# Side-chain replacements in a minibinder against a pyridoxamine 5'-phosphate oxidase N-terminal domain-containing protein

Target sequence: MKTSSGKNPNPSRPHAPGYGFPKGKKGLLRWSWAEQRLKKSHNYWITTIKRDGSPHGVSPHTMVVWGLWQDGRFLFSTGSTSRKARNLAVNPNCIVCTEDAHEAVIVEGIAEIADVAARRKMIPVYEKKYDWDLSKMKDDMLSMKEPVFAVRPRVVFGLWEKHFQNKSTRWQFE

Starting binder sequence: SMSPEEFRQFFKQLRQAKKQMRQFMLEMQASGSMNDDDDDSPSPDMQAASRKFAELLLDFLRAFARHH

In silico complex, binder last:
Amino acid sequence: MKTSSGKNPNPSRPHAPGYGFPKGKKGLLRWSWAEQRLKKSHNYWITTIKRDGSPHGVSPHTMVVWGLWQDGRFLFSTGSTSRKARNLAVNPNCIVCTEDAHEAVIVEGIAEIADVAARRKMIPVYEKKYDWDLSKMKDDMLSMKEPVFAVRPRVVFGLWEKHFQNKSTRWQFE
Amino acid sequence: SMSPEEFRQFFKQLRQAKKQMRQFMLEMQASGSMNDDDDDSPSPDMQAASRKFAELLLDFLRAFARHH
């Protein structure tokens, strides 16, 4: 939840003129449906934008990451020389997608460098979620030497295959 | 309006793309670096699968998200 003003984002239909989504808000997914799936996912796909070597060319790049949905943002760490980090340094727009394709959550967001407070909160939760020892990286994370990104959602989609026509939901963030 | 068949094809493609990426994810975990990939070293097959999945998501967003 990006804003501390506390309101959940309002749900709406995906914007697709001529697609035939029902009018009105009946049957739309609650934001808690998306948040539960963002929190529970073990693996996440992150899509970033790579320049393709030409002055004006770009191409998308998708990789698997471990990460946390925490305080309304997606947090993940990667090496400073990774393709993901290099891409985000040039273009912070990215897409995060949960692992389950039957009940998928797709986040369009902006990657920001997570501050020390967010990193400190992340570390014990990440160690527990993945049963992974961060002791070797903890000092680098807290000193800001190791990049940690927080992806702030702009738009989120909830796509439930069994109910795609009636329950596909878009949440707009400020 | 879109047909029920078009809905099913979208999710079939999404499942296939995520299945391909999941296979490559298991290979990356075996290499001992989950989030610190050097994506310039993976095989052409892995790079192609990555691009195909990204393009599926971008096509979805173009069709259904409409940002201003």
């Amino acid at each position: 939840m990006k804003t501390s003003s506390g309101k959940n984002p309002n749900p709406s239909r995906p914007h697709a003129p001529g697609y035939g989504f029902p009018k009105g808000k009946k049957g739309l997914l609650r934001w808690s449906w998306a948040e539960q799936r963002l929190k529970k996912s073990h693996n996440y796909w992150i899509t970033t934008i790579k320049r393709d070597g030409s002055p004006h060319g770009v191409s998308p790049h998708t990789m698997v990451v471990w990460g946390l949905w925490q305080d309304g943002r997606f947090l993940f760490s990667t090496g400073s020389t990774s393709r993901k980090a290099r891409n985000l340094a040039v273009n912070p727009n990215c897409i995060v997608c949960t692992e389950d394709a039957h009940e998928a959550v797709i986040v369009e967001g902006i990657a920001e460098i997570a501050d020390v407070a967010a990193r400190r909160k992340m570390i014990p939760v990440y160690e527990k979620k993945y049963d992974w020892d961060l002791s070797k990286m903890k000092d680098d994370m807290l000193s800001m030497k190791e990049p940690v990104f927080a992806v702030r959602p702009r738009v989120v989609f909830g796509l439930w295959e069994k109910h795609f026509q009636n329950k596909s939901t878009r949440w707009q963030f400020e | 309006s879109m047909s029920p068949e078009e809905f099913r094809q979208f999710f079939k493609q999404l499942r296939q793309a995520k299945k391909q990426m999941r296979q490559f994810m298991l290979e990356m975990q075996a290499s001992g670096s989950m989030n610190d990939d050097d994506d310039d070293s993976p095989s052409p097959d892995m790079q192609a699968a990555s691009r195909k999945f990204a393009e599926l998501l971008l096509d979805f967003l173009r069709a259904f998200a409409r940002h201003h």

All structures here are modelled, and every effect on binding is a prediction drawn from them, not a measurement.

## The helices and their contacts

The first candidate is M21F+A63F. Binder M21, in helix 1, lies against target W45 and T62, while A63, in helix 2, grazes target H15 and A16. The mutant is predicted to bind less avidly than the baseline, here the starting design. F21 trades T62 for V64 and F63 touches A16, but binder F64 loses its backbone hydrogen bond to H15. The added rings may unsettle their neighbours.

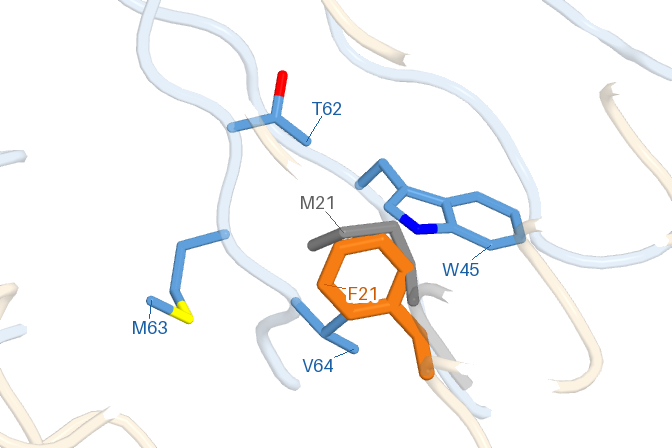
M21F beside target W45, T62, M63 and V64, with the old side chain gray, the new one orange and target residues blue. Only one of the repeated predictions is pictured each time, with dashes for its possible hydrogen bonds; the text follows the consensus of the predictions, so the two can differ.

M25E replaces a helix 1 methionine resting on target N43 and V64. It appears to improve predicted binding and becomes the baseline. The glutamate hydrogen-bonds to target H42, N43 and W66, whose polar groups probably suit a carboxylate better than a thioether.

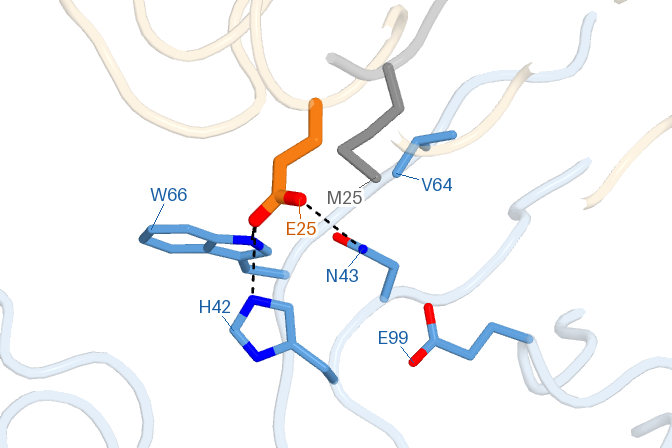
M25E with target H42, N43, V64 and W66.

Binder F10, in helix 1, contacts target I106 and L159. In the model, F10M seems to hurt binding. Methionine keeps L159 but loses I106, suggesting that the broad ring covers this hydrophobic patch better.

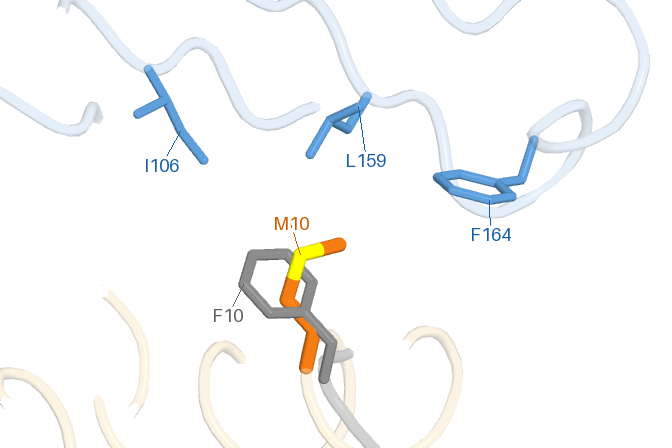
F10M with target I106, L159 and F164.

In P4E+F24Y+F53Y, the original P4 touches target Y19, F24 meets W45, M63 and V64, and F53 meets W45, T62 and C97. The mutant is expected to bind far less avidly than the baseline. E4 only brushes Y19, Y24 loses W45 and Y53 loses C97. Hydroxyls may be costly in these hydrophobic contacts, though this candidate cannot apportion blame.

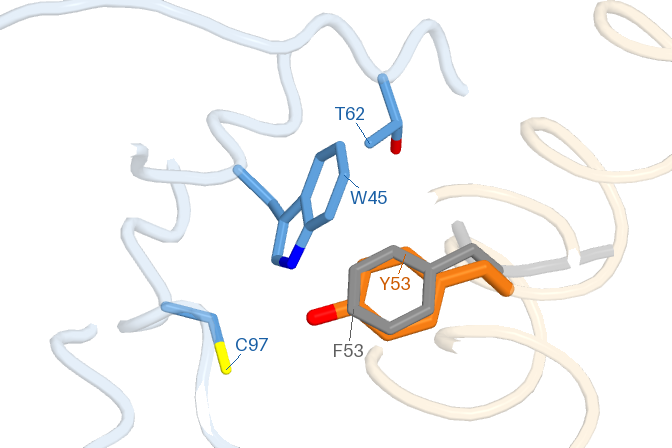
F53Y with target W45, T62 and C97.

M2E+L14S+E25L alters binder M2, which grazes target Y19, L14, which rests on A101, and E25, the hydrogen-bond partner of H42, N43 and W66. It appears to impair predicted binding severely, and no reliable bound arrangement emerges. Leucine cannot make the glutamate's bonds and serine offers little nonpolar surface, so either could contribute.

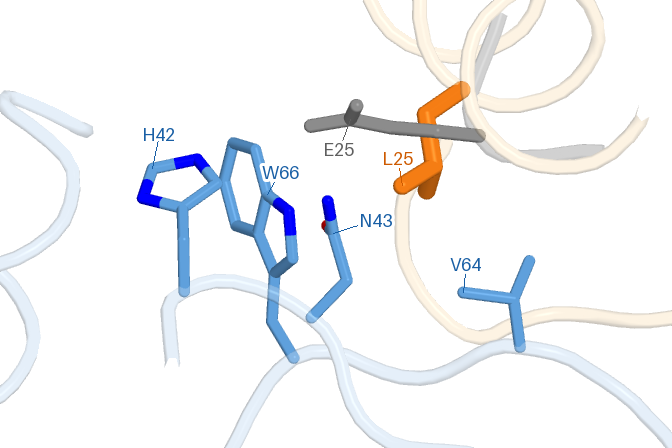
E25L with target H42, N43, V64 and W66.

## The connecting loop and flanking helices

Binder R15 lies on target A101 and H102 and forms a salt bridge with E161. In the loop, M34 touches target W66 and Y126, and D39 pairs with R83 and R86. As modelled, R15G+M34K+D39S seems to hurt binding. G15 scarcely reaches A101, and neither K34 nor S39 keeps a stable partner. Lost charge pairing and hydrophobic contact are both plausible causes.

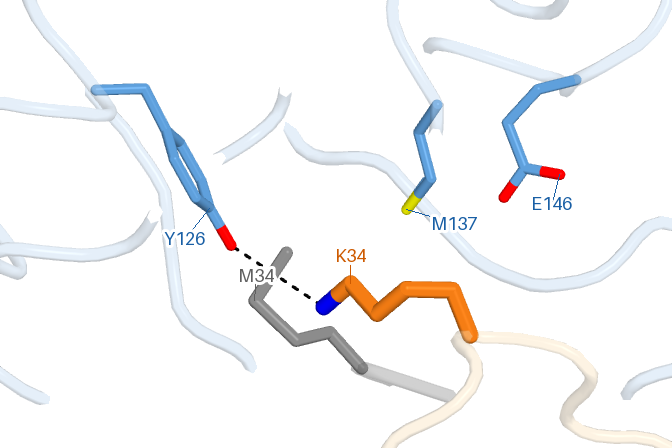
M34K near target Y126, M137 and E146, with the old binder laid onto the new pose.

L14F+A54H enlarges binder L14, against target A101, and helix 2 residue A54, against P60 and T62. The mutant is predicted to bind far less avidly than the baseline. The model cannot place it with confidence, perhaps because one or both rigid rings lack room.

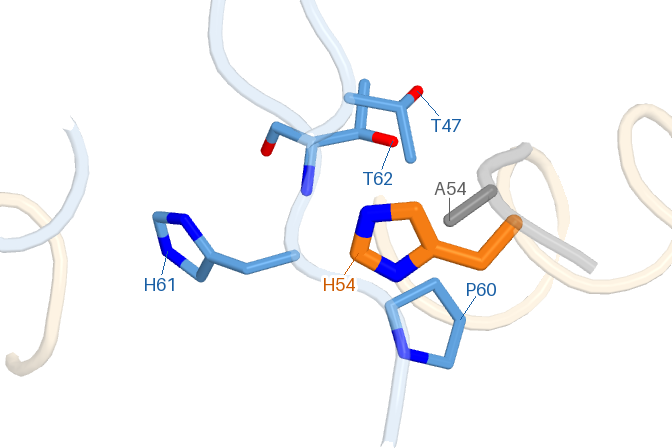
A54H with target T47, P60, H61 and T62.

L14M+L57F+L58I changes binder leucines that touch target A101 (L14), I95 and C97 (L57), and P60 and I95 (L58). It appears to impair predicted binding. M14 adds C97 and F57 adds W45, but I58 loses I95 and binder A65 leaves target F157. The altered shapes may shift the end of helix 2.

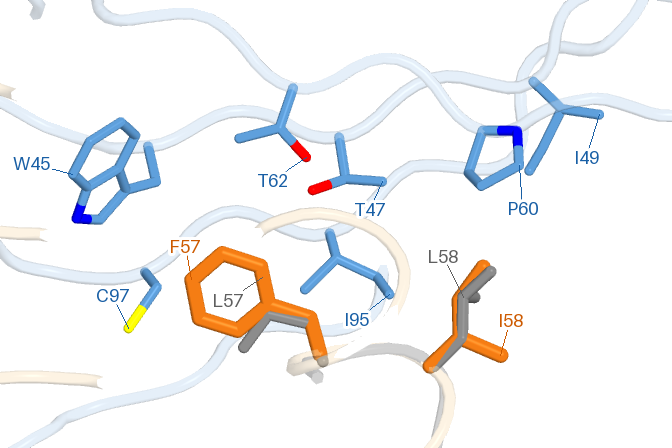
L57F and L58I with target W45, P60, I95 and C97.

Binder F24 covers target W45, M63 and V64, while D36 and S50 hydrogen-bond to the backbone of target G79 and T62, respectively. F24E+D36P+S50M seems to hurt predicted binding badly, yielding no trustworthy complex. A charge on a hydrophobic patch, a stiffened loop and lost hydrogen bonds are all possible explanations.

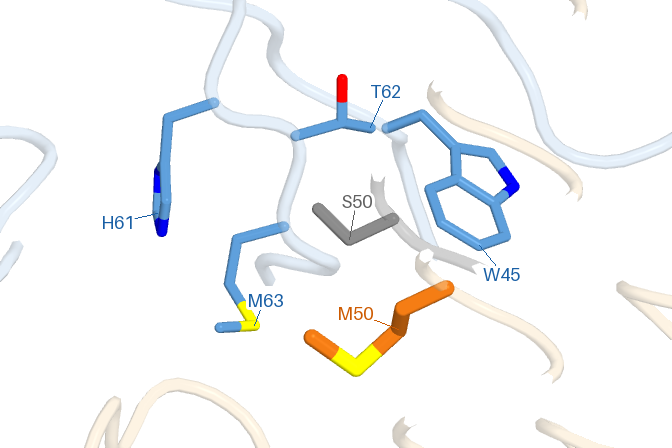
S50M with target W45, H61, T62 and M63.

The next candidate tests F53Y alone, at the helix 2 contact with target W45, T62 and C97. The mutant is expected to bind far less avidly than the baseline. Both Y53 and binder L57 lose C97, suggesting that this site accommodates a hydroxyl poorly. This replacement could by itself explain the result of P4E+F24Y+F53Y.

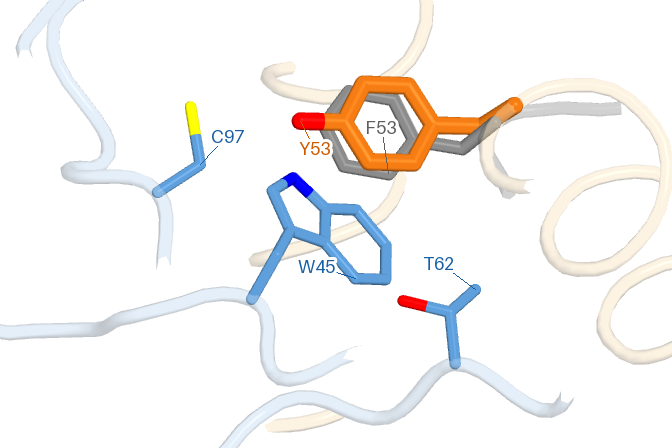
F53Y alone, beside target W45, T62 and C97.

In A17L+L26K+D37F, the original A17 touches target W45, L26 has no lasting contact, and D37 bonds to the R83 backbone and pairs with K84. The combination appears to improve predicted binding and becomes the baseline. L17 stays on W45, K26 remains free and F37 settles on M63. Binder D39 exchanges its salt bridges for contacts with target H61 and M63. Added hydrophobic burial may help, but no single replacement can be credited.

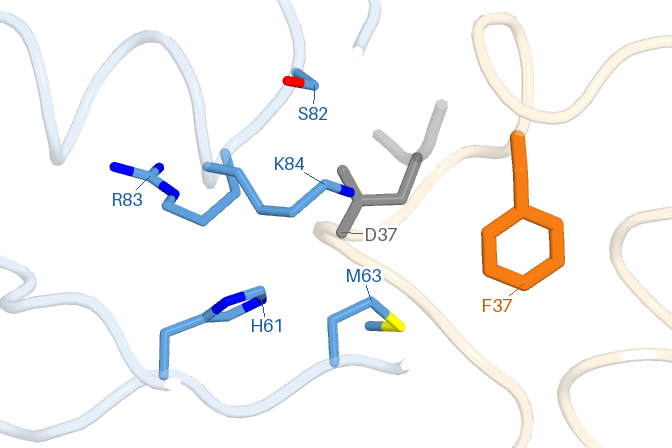
D37F with target H61, M63, R83 and K84.

E25K reverses the charge of the binder residue bonded to target H42, N43 and W66. In the model it seems to hurt binding greatly. Lysine merely touches V64, and the hydrogen bonds vanish. Together with the methionine and leucine variants, this suggests a need for a hydrogen-bond acceptor rather than polarity alone.

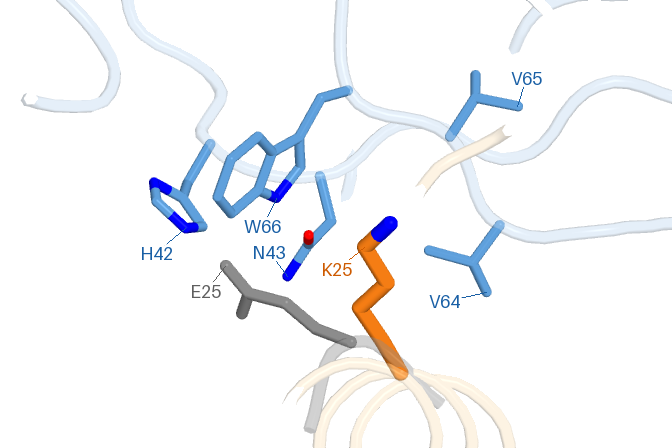
E25K with target H42, N43, V64 and W66.

L17M+F37T replaces the binder residues on target W45 and M63, respectively. The mutant is predicted to bind far less avidly than the baseline. M17 keeps W45, whereas T37 leaves M63 and makes a backbone hydrogen bond to K84. Binder M21 also loses target Y44 and M34 loses W66, so the cost may be spread across helix and loop.

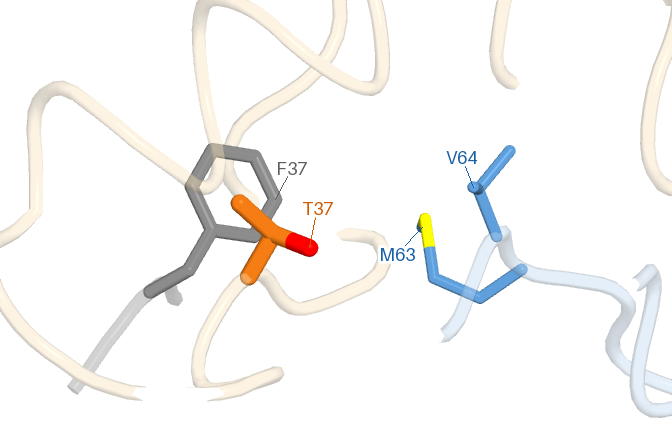
F37T with target M63 and V64.

## Around target T62 and the helix ends

K18G+A54Q changes binder K18, which leans on target E99, and A54, which touches P60. It appears to improve predicted binding and is carried forward as the baseline. G18 has no persistent contact, but Q54 hydrogen-bonds to T62 and the P60 backbone while packing against both residues. A flexible amide may fit here better than the histidine tried earlier, although neither was tested alone.

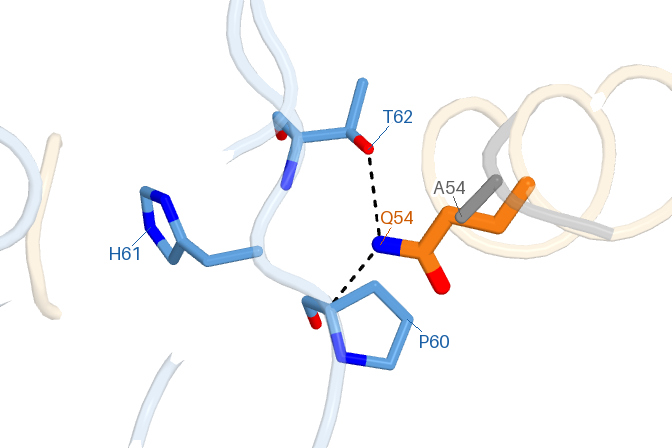
A54Q with target P60, H61 and T62.

Binder S50 touches target T62 and bonds to its backbone, while K52 has no regular partner. As modelled, S50M+K52R seems neutral for binding, and the baseline is unchanged. R52 stays free, and M50 lies against W45, T62 and M63, perhaps offsetting the lost hydrogen bond. S50M is therefore unlikely to be the sole cause of the earlier F24E+D36P+S50M result.

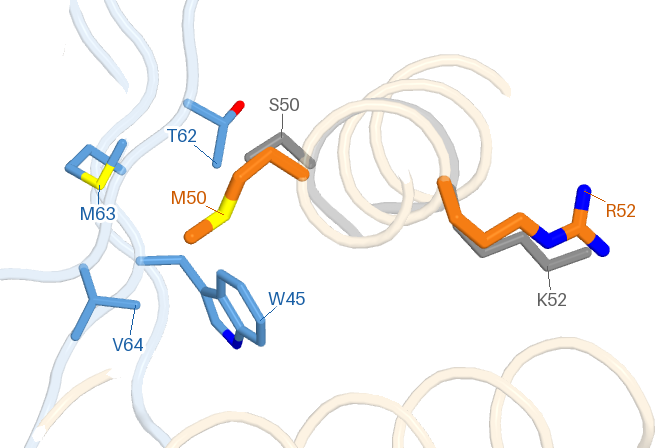
S50M and K52R with target W45, T62, M63 and V64.

F60K replaces the helix 2 ring that covers target I106, F157 and L159. The mutant is expected to bind far less avidly than the baseline. Lysine finds no stable contact, and binder F64 loses target Y19 and F21. The ring probably fills a hydrophobic site and helps seat the end of the helix.

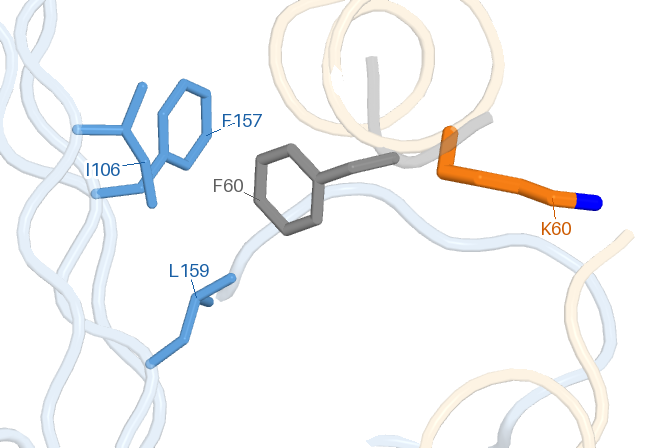
F60K with target I106, F157 and L159.

M2I alters an N-terminal binder residue that only skims target Y19. It appears to impair predicted binding. Isoleucine is equally marginal there, and although distant loop contacts rearrange, nothing local explains the result.

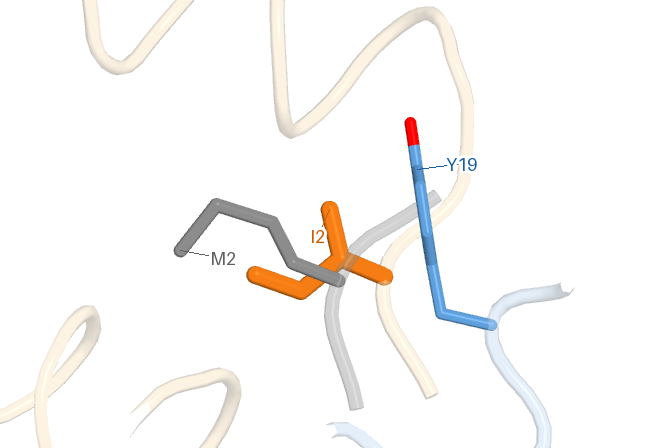
M2I with target Y19.

In helix 2, binder A49 has no consistent partner and A63 grazes target H15 and A16. A49I+A63K seems to hurt predicted binding. I49 reaches W45 and K63 brushes only H15, while binder Q29 and M34 lose target W132. Those distant losses may outweigh the new contact, but the link is uncertain.

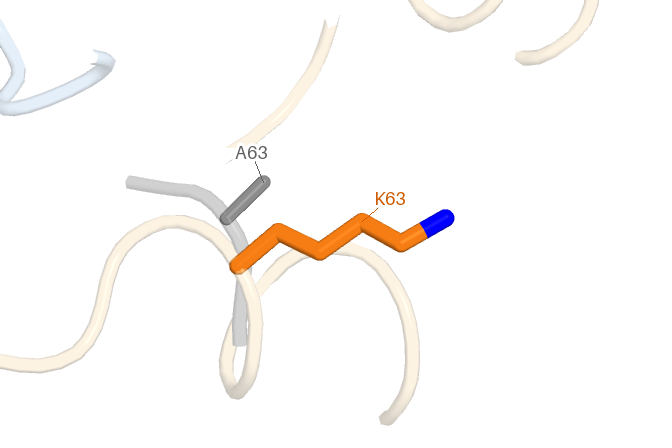
A63K, with no target residue close enough to be drawn.

## The interface as a whole

The best design carries A17L+K18G+M25E+L26K+D37F+A54Q. It is predicted to bind far better than the starting design, and its interface is modelled with confidence.

Final binder sequence: SMSPEEFRQFFKQLRQLGKQMRQFEKEMQASGSMNDFDDDSPSPDMQAASRKFQELLLDFLRAFARHH

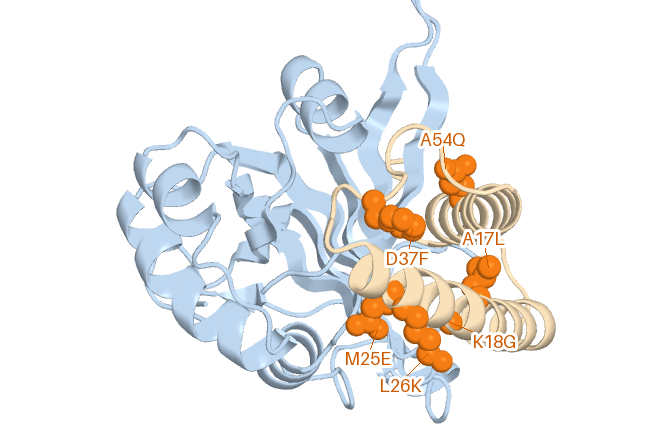
The final complex, with the target pale blue, the binder pale orange and side chains that differ from the start as orange spheres.

The predictions favor phenylalanine on the target's hydrophobic surfaces: binder F53 against W45, T62 and C97, F60 against I106, F157 and L159, and F10 against L159. At the polar site formed by target H42, N43 and W66, they favor glutamate at binder position 25. Single replacements support each of these choices.

Evidence from combined replacements is less direct. It favors leucine at binder position 17 on target W45, glutamine at 54 bonding to P60 and T62, and retention of L14, R15, M21, F24 and L57. F37 belongs to a favorable combination but has no firm contact in the final model, where binder D39 and D40 pair with the target's basic K84, R83 and R86. Position 50 seems to accept serine or methionine.

The predictions most clearly disfavor a hydroxyl on the ring at binder position 53 and lysine at 25 or 60. Methionine at 10 and isoleucine at 2 carry smaller penalties, and added bulk at 14 or 63 appears only in candidates predicted to bind more weakly.